The binder covered a mostly helical surface of a DUF1819 family protein from Synergistaceae, where hydrophobic side chains lay among lysines and glutamates beside a short loop. The binder was a 113-residue nanobody, numbered sequentially along its chain, as was the target. All structures and effects on binding came from computation, with none measured.

Target sequence: MPKTDYSARMVSKPFWFIEFKKVMMLLDKSVNYDEIKRISLEENLFGVPKIYRAKEIYNTVSRRAKSLDRRTINLFCSTDLSSSKALALLAVMKTDRLFFEFMYEVYREKIILGDEILDESDINIYMKNKQSQSDKVASWEDCTIKKLVNSYFNFLSDSGFILREGKVNKITPPILANEVEQHLLGLGMKNYLQAITGAR

Starting nanobody: EVQLVESGGGVVQPGGSLRLSCVASRITYKLKTMAWYRQTPGNQRDWLATILLIGVAFYADSVKGRFTVSRDNAKNTVYLQMNSLRPEDTALYYCRDQVRGYWGQGTLVTVSS

Predicted starting complex, target first:
Amino acid sequence: MPKTDYSARMVSKPFWFIEFKKVMMLLDKSVNYDEIKRISLEENLFGVPKIYRAKEIYNTVSRRAKSLDRRTINLFCSTDLSSSKALALLAVMKTDRLFFEFMYEVYREKIILGDEILDESDINIYMKNKQSQSDKVASWEDCTIKKLVNSYFNFLSDSGFILREGKVNKITPPILANEVEQHLLGLGMKNYLQAITGAR
Amino acid sequence: EVQLVESGGGVVQPGGSLRLSCVASRITYKLKTMAWYRQTPGNQRDWLATILLIGVAFYADSVKGRFTVSRDNAKNTVYLQMNSLRPEDTALYYCRDQVRGYWGQGTLVTVSS
Repeated sequence: MPKTDYSARMVSKPFWFIEFKKVMMLLDKSVNYDEIKRISLEENLFGVPKIYRAKEIYNTVSRRAKSLDRRTINLFCSTDLSSSKALALLAVMKTDRLFFEFMYEVYREKIILGDEILDESDINIYMKNKQSQSDKVASWEDCTIKKLVNSYFNFLSDSGFILREGKVNKITPPILANEVEQHLLGLGMKNYLQAITGAR
Repeated sequence: EVQLVESGGGVVQPGGSLRLSCVASRITYKLKTMAWYRQTPGNQRDWLATILLIGVAFYADSVKGRFTVSRDNAKNTVYLQMNSLRPEDTALYYCRDQVRGYWGQGTLVTVSS
């Protein structure tokens, strides 16, 4: 549930699906966040060479995990890979308003209209529109916008929402496991489901 | 100063099983978070599994359901049970001390028909 102003945080924070999954699996086993943080920093949960990197990963993926209710955490750990990646991207959408609005306004619209390709220009136009609507987004340098565009492609590719073939990015929306879809509907997350599936 | 020693590699037919072991060269060296990797010639080492001191395990999607990492803390040993082996599992297999960054020398697994 994105409730704050726009952020460029995705420029420096990758999708980190594997790392997110490790945190989710520990939560599913009732390990609390303080202990997961200790394991991340002192036991190198993420397998990185620098403690600074481990702290960065923990802070990012734990923030994403905290956006999800307990039942969703359990479903993430028991469902198929495609649905689990979709739930990880859902957590990104709940913690990044600009990315959620991109998914709802651009990605979903592409599916509705039957457009099979997501071009760099689609994201650039989106960013220009947001720059006209928000002084904060308008204040970002062109290099920040370019890095955000690249991050959007990377998140979509890593989650399986696009298939990158050469210089072409094909839109490949996931088919959610029925139990996952029904749970999200029961939580009142219709807009997030519409963003993922292209439903009206 | 401390060496990790893998053992249990060998030649096996497709569909077969192998169990790898990893120990430290010094009995006083306590294994904490440990991982298994594999490497084919010309490629980077691929992560397969990680096991925490408390026994919680994580797997790469490519081996989930076929490989099981386990540990016996009384014996200070970590294992990789590999089932339903395929020719593409042929590789040099390494254990790694994920906390301290040390690698073992590797044990070769060959899956051939």

At the outset, the binder's CDR2 residues L52, V56 and F58 lay against a patch formed by target K22, M25, L26, K29, I39 and L45. Binder T33, Q98 and V99 met the stretch from target E43 to G47. In the binder's framework, W47 touched target K22 and D61 paired with target K21. Each mutant was made from the best design so far, the incumbent, and compared with it.

## Mutant 1

The binder changed from K to R at position 32, V to I at position 56 and Q to E at position 98. It outperformed the start in silico and became the incumbent. K32 had no steady partner, whereas R32 formed a salt bridge with target E43, which binder T33 now also gripped more closely. I56 covered target L26 and K29 as valine had. E98 kept a backbone hydrogen bond to target N44 but gave up glutamine's other contacts. The salt bridge was a plausible source of the gain, though the mutations were not separated here.

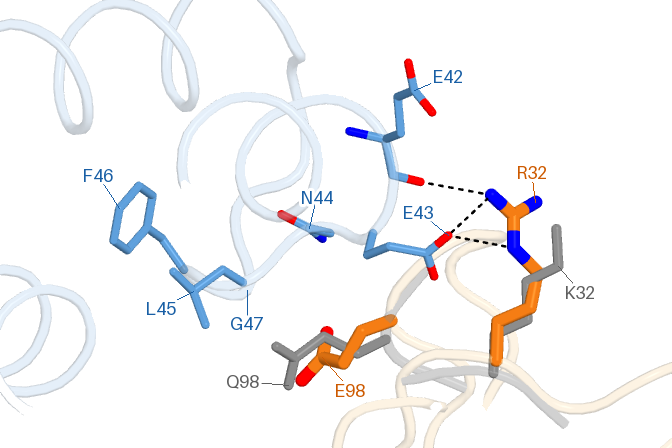
Q to E at position 98 and K to R at position 32 near target E42 to G47, with old side chains gray, new ones orange and target residues blue. The close-ups each come from a single predicted structure, whose polar contacts are dashed; the text goes by what most predictions agree on, which may be fewer bonds.

## Mutant 2

Changing T to I at position 33, L to V at position 52 and F to L at position 58 was predicted to weaken binding greatly. Isoleucine, lacking a hydroxyl, lost threonine's hydrogen bonds to target E43, and the R32 salt bridge went too. The smaller V52 only grazed target I39, and L58 no longer reached target L45. Any of these losses could have contributed.

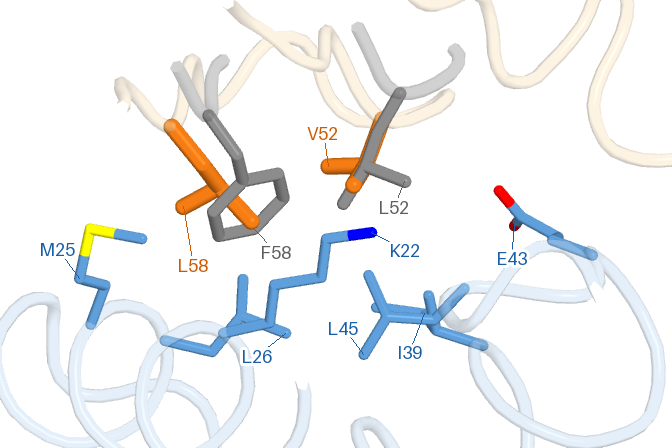
F to L at position 58 and L to V at position 52, with target K22, M25, L26, I39, E43 and L45.

## Mutant 3

With R to K at position 32, A to P at position 57 and E to Q at position 98, the mutant ranked lower. Q98 recovered its contacts with target L45 and G47, but K32 lost the salt bridge to target E43. Proline, like alanine, merely brushed target M25. The restored contacts apparently did not offset the other changes.

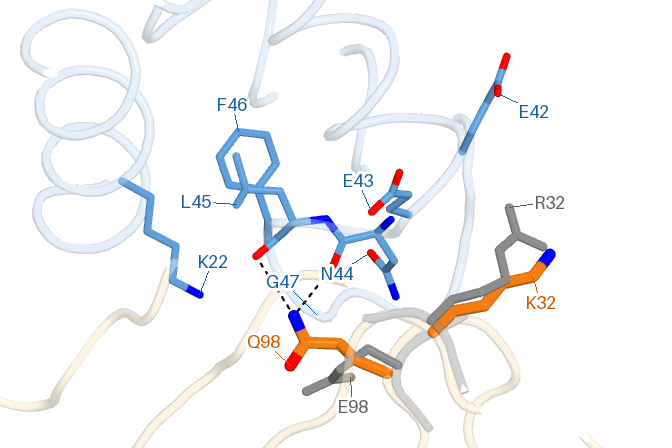
E to Q at position 98 and R to K at position 32, with target K22 and E42 to G47.

## Mutant 4

A to G at position 57 left the ranking essentially unchanged, and the incumbent stayed. Both residues made only glancing contact with target M25, so the methyl group seemed to contribute little.

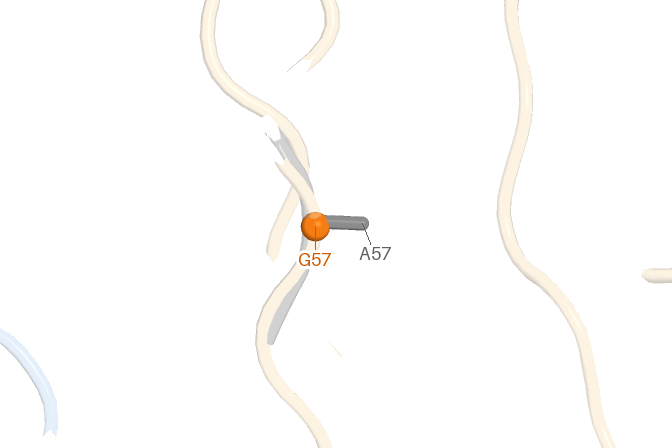
A to G at position 57, with no target residue close enough to draw.

## Mutant 5

The mutation L to K at position 53 was computed to be favorable and was carried forward. Neither side chain held a steady contact with the target, so contacts did not explain the gain. Lysine may simply have suited an exposed position better than leucine.

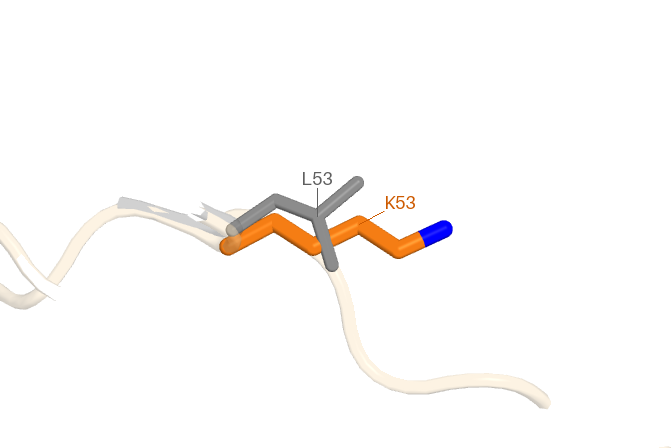
L to K at position 53, with no target residue within drawing range.

## Mutant 6

This mutant combined R to K at position 32, T to S at position 33 and A to G at position 57, and it underperformed badly in silico. In the incumbent, R32 bonded to the backbone of target E42 as well as pairing with E43; lysine scarcely reached either. Serine kept the hydrogen bond to the E43 backbone but lost the other that threonine made to that residue. Farther away, binder W47 left target I18 and K22, and binder D61 lost its salt bridge to target K21, suggesting that the whole nanobody had shifted.

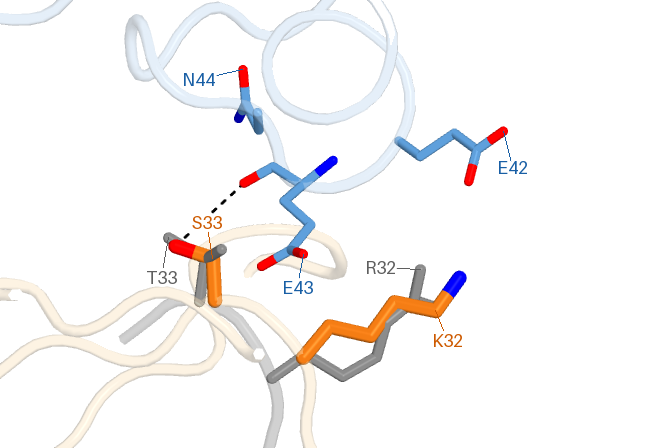
T to S at position 33 and R to K at position 32 beside target E42, E43 and N44.

## Mutant 7

Alone, R to K at position 32 was predicted to make the nanobody bind more weakly. Lysine kept no steady contact with target E42 or E43, and binder T33 lost part of its hold on E43. Since both side chains are positive, charge alone was evidently insufficient. Arginine's longer reach and broad guanidinium group probably let it engage a carboxylate and a backbone carbonyl together.

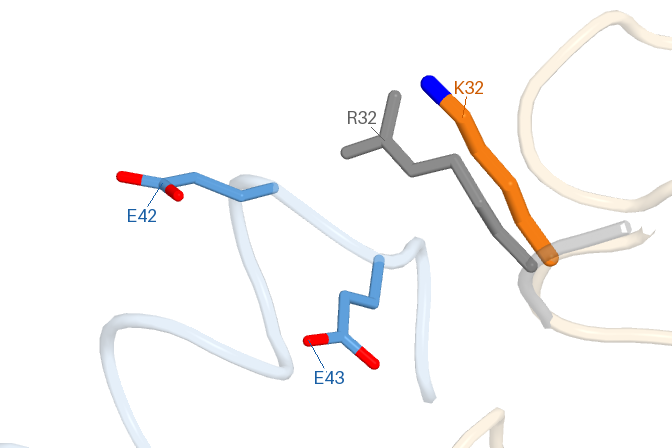
R to K at position 32 beside target E42 and E43.

## Mutant 8

Y to F at position 29, R to K at position 32 and E to Q at position 98 together ranked far lower. K32 again let go of target E42 and E43, while Q98 added contacts at target N44 and G47. Neither aromatic residue at binder position 29 touched the target steadily. The drop exceeded that for lysine alone, which implicated one or both other mutations, but the contacts did not show why.

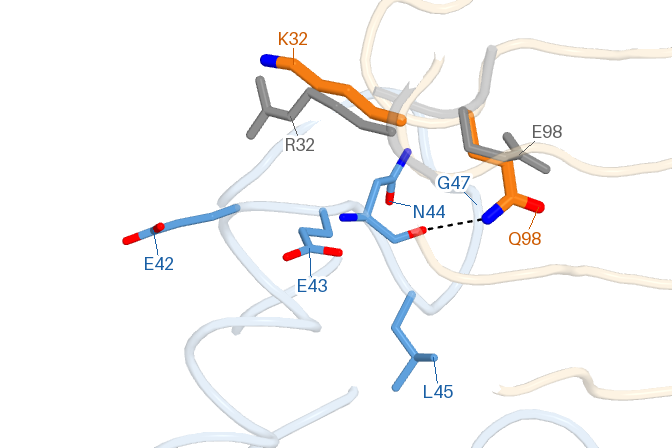
E to Q at position 98 and R to K at position 32, with target E42 to L45 and G47.

## Mutant 9

The mutations R to H at position 32, F to W at position 58 and E to H at position 98 were computed to be strongly unfavorable. The complex could not be modelled reliably, so the new contacts were unknown. Histidine is shorter than arginine and mostly neutral, and tryptophan may have overfilled the site F58 occupied among target K22, M25, L26 and L45.

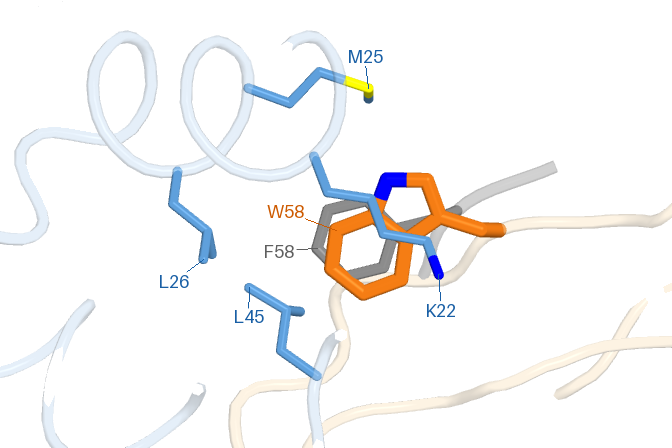
F to W at position 58, with target K22, M25, L26 and L45.

## Mutant 10

Mutating L to V at position 52, A to W at position 57 and R to T at position 96 was predicted to weaken binding. V52 kept target I39 and also touched E43. Neither W57 nor T96 found a steady partner, where their predecessors had brushed target M25 and G47. Binder I56 also slipped off target K29. These modest changes singled out no one cause.

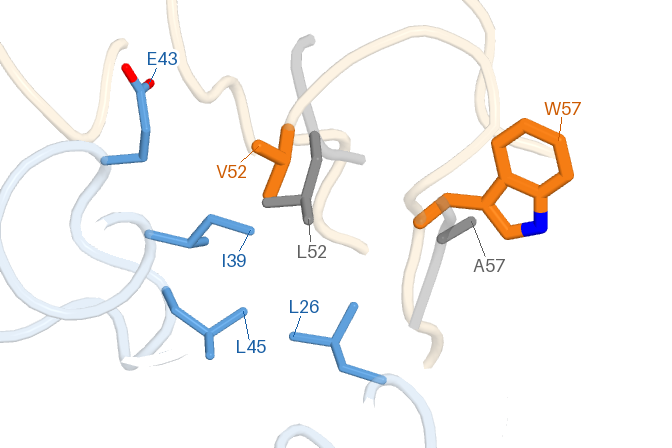
L to V at position 52 and A to W at position 57, with target L26, I39, E43 and L45.

## Mutant 11

On its own, T to G at position 33 ranked far below the incumbent. Glycine retained only a hydrogen bond from its backbone to target E43, and the R32 salt bridge disappeared. New contacts to E43 from binder L52 and K53 did not compensate. Threonine's hydroxyl and methyl groups probably held the glutamate where arginine could reach it.

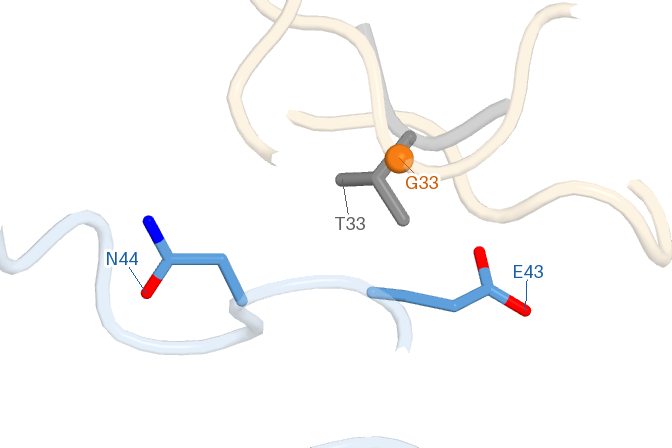
T to G at position 33 beside target E43 and N44.

## Mutant 12

With only F to R at position 58, the nanobody was predicted to bind far more weakly, and no dependable binding arrangement emerged. Phenylalanine had nestled against target M25, L26, L45 and K22. Arginine would put a positive charge in that largely nonpolar site, next to a lysine, a likely reason for the loss.

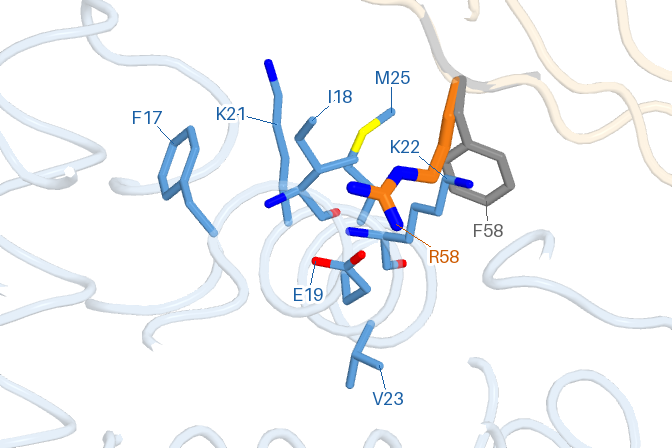
F to R at position 58, laid onto the earlier design's pose, with target F17 to E19, K21 to V23 and M25.

## Mutant 13

A mutant carrying R to H at position 32, T to N at position 33 and E to H at position 98 underperformed by a wide margin in silico. H32 rested against target E43 without a salt bridge, and N33 kept only the bond to the E43 backbone. H98 preserved the backbone bond to target N44 and added contact with G47, while binder L52 lost target I39. The loosened hold on E43 was a likely contributor.

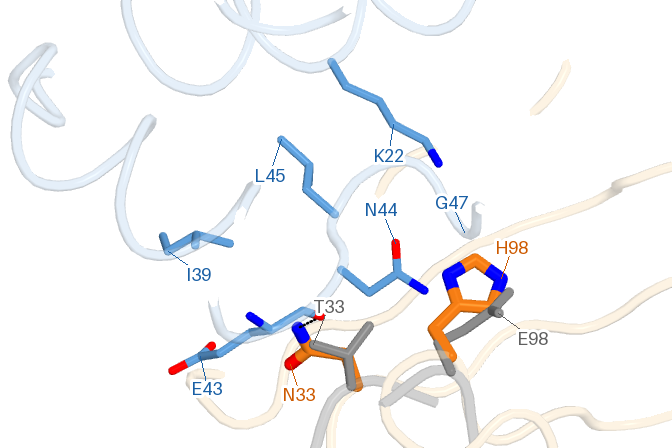
E to H at position 98 and T to N at position 33, with target K22, I39, E43 to L45 and G47.

## Mutant 14

K to I at position 30, A to G at position 57 and Y to H at position 59 were together predicted to strengthen binding, and all were carried forward. Positions 30 and 59 had no steady target contact before or after, and G57 still just skimmed target M25. The contacts offered no explanation. Glycine alone had been neutral earlier, hinting at the other mutations or at the combination.

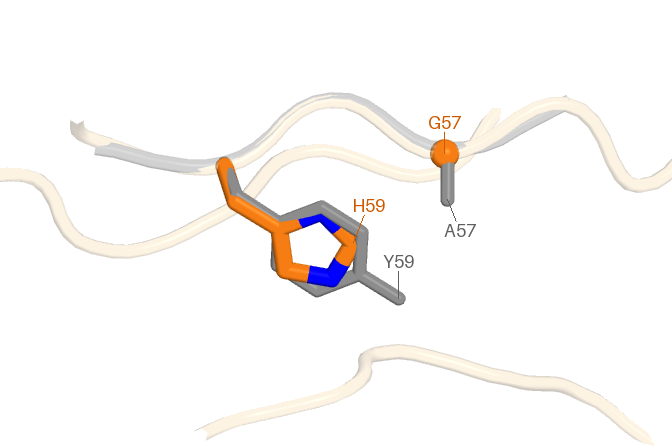
A to G at position 57 and Y to H at position 59, with no target residue near enough to draw.

## Mutant 15

Changing F to V at position 58, E to D at position 98 and V to G at position 99 was computed to be highly unfavorable. V58 touched target M25 and L26 but fell short of K22 and L45. D98 kept the backbone bond to target N44, and G99 traded side-chain packing on target E43 for a bond between backbones. The R32 salt bridge and binder I56's contact with target L26 were also lost. New backbone bonds apparently could not replace these side-chain contacts.

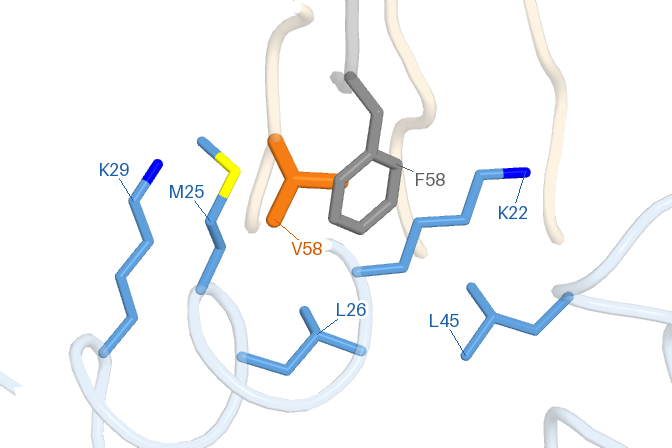
F to V at position 58, with target K22, M25, L26, K29 and L45.

## Mutant 16

After T to N at position 33, T to W at position 50 and F to Y at position 58, the design ranked much lower. Its placement on the target was too uncertain to read contacts. Binder T50 had sat just at the edge of target K22 and L45, so tryptophan might have crowded them. Tyrosine would add a hydroxyl to the nonpolar site, and asparagine might again have loosened the hold on target E43.

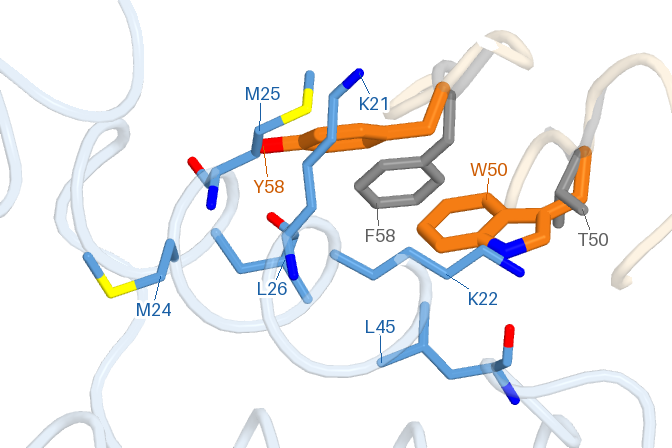
F to Y at position 58 and T to W at position 50, laid onto the earlier design's pose, with target K21, K22, M24 to L26 and L45.

## Mutant 17

The set T to R at position 50, G to A at position 57 and F to S at position 58 was predicted to weaken binding sharply and gave no trustworthy complex. Serine would leave the phenylalanine site mostly empty, and R50 would bring positive charge near target K22. Alanine at position 57 had been tolerated before, making it the least likely cause.

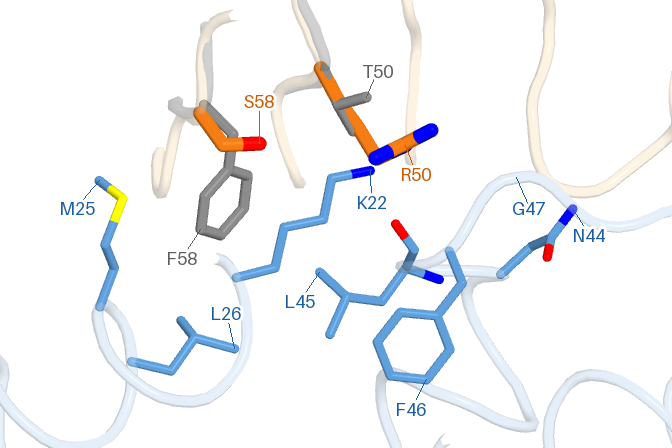
F to S at position 58 and T to R at position 50, laid onto the earlier design's pose, with target K22, M25, L26 and N44 to G47.

## Mutant 18

R to K at position 32, G to E at position 57 and E to K at position 98 produced a mutant that underperformed severely in silico, with no well-defined binding geometry. It gave up the arginine that held target E42 and E43, added a charge near target M25 and reversed the charge beside target N44. Their separate effects could not be resolved.

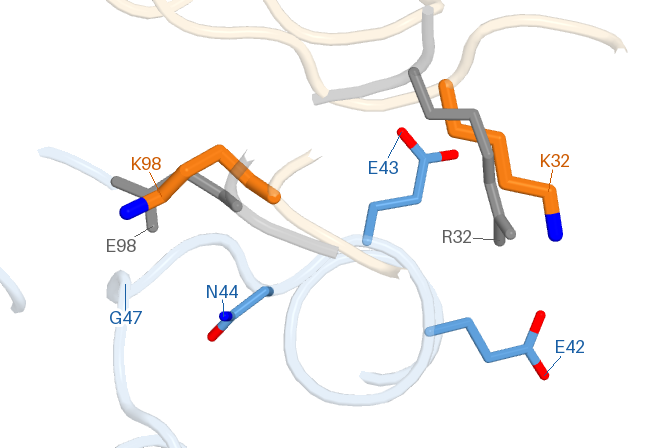
E to K at position 98 and R to K at position 32, with target E42 to N44 and G47.

## The final design

Mutant 14 was the best overall and was predicted to bind far more tightly than the start, with a confidently modelled interface. It carried I30, R32, K53, I56, G57, H59 and E98 as its differences from the starting nanobody.

Final nanobody: EVQLVESGGGVVQPGGSLRLSCVASRITYILRTMAWYRQTPGNQRDWLATILKIGIGFHADSVKGRFTVSRDNAKNTVYLQMNSLRPEDTALYYCRDEVRGYWGQGTLVTVSS

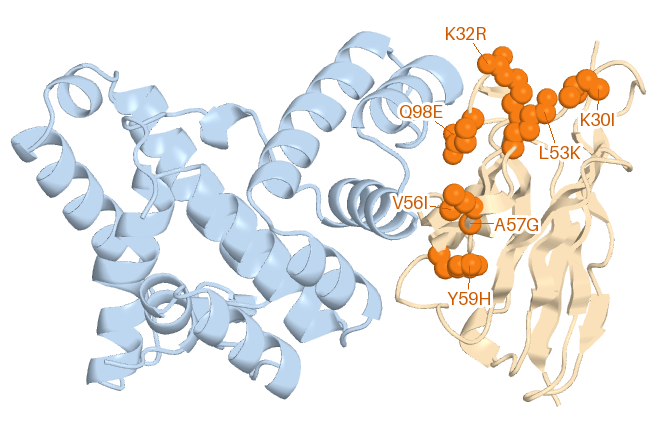
The whole final complex, with the target pale blue, the binder pale orange and side chains that differ from the start as orange spheres.

## What the predictions favored

The predictions favored a polar grip on target E43 beside a hydrophobic contact. The grip called for arginine at binder position 32, pairing with E43 and bonding to the E42 backbone, and threonine at position 33, both bonding to and packing against E43. The hydrophobic contact called for phenylalanine at position 58, against target K22, M25, L26 and L45, flanked by aliphatic L52 and I56. Single mutations supported the choices at positions 32, 33 and 58, although only arginine was tested alone in place of F58.

Around this core, the best design kept binder W47 on target I18 and K22, D61 paired with target K21, V99 against target E43, and the backbone of E98 bonded to target N44. Their individual worth was never isolated. Gains also came from positions without steady contacts, including lysine at position 53, while added contacts at position 98 did not ensure a higher rank.

The predictions argued against lysine at position 32, removing the threonine side chain at position 33 and putting positive charge at position 58. Histidine at position 32, bulky residues at position 50 and every other replacement tried at positions 33 and 58 appeared only in combinations that ranked far lower, which gave weaker grounds for avoiding them.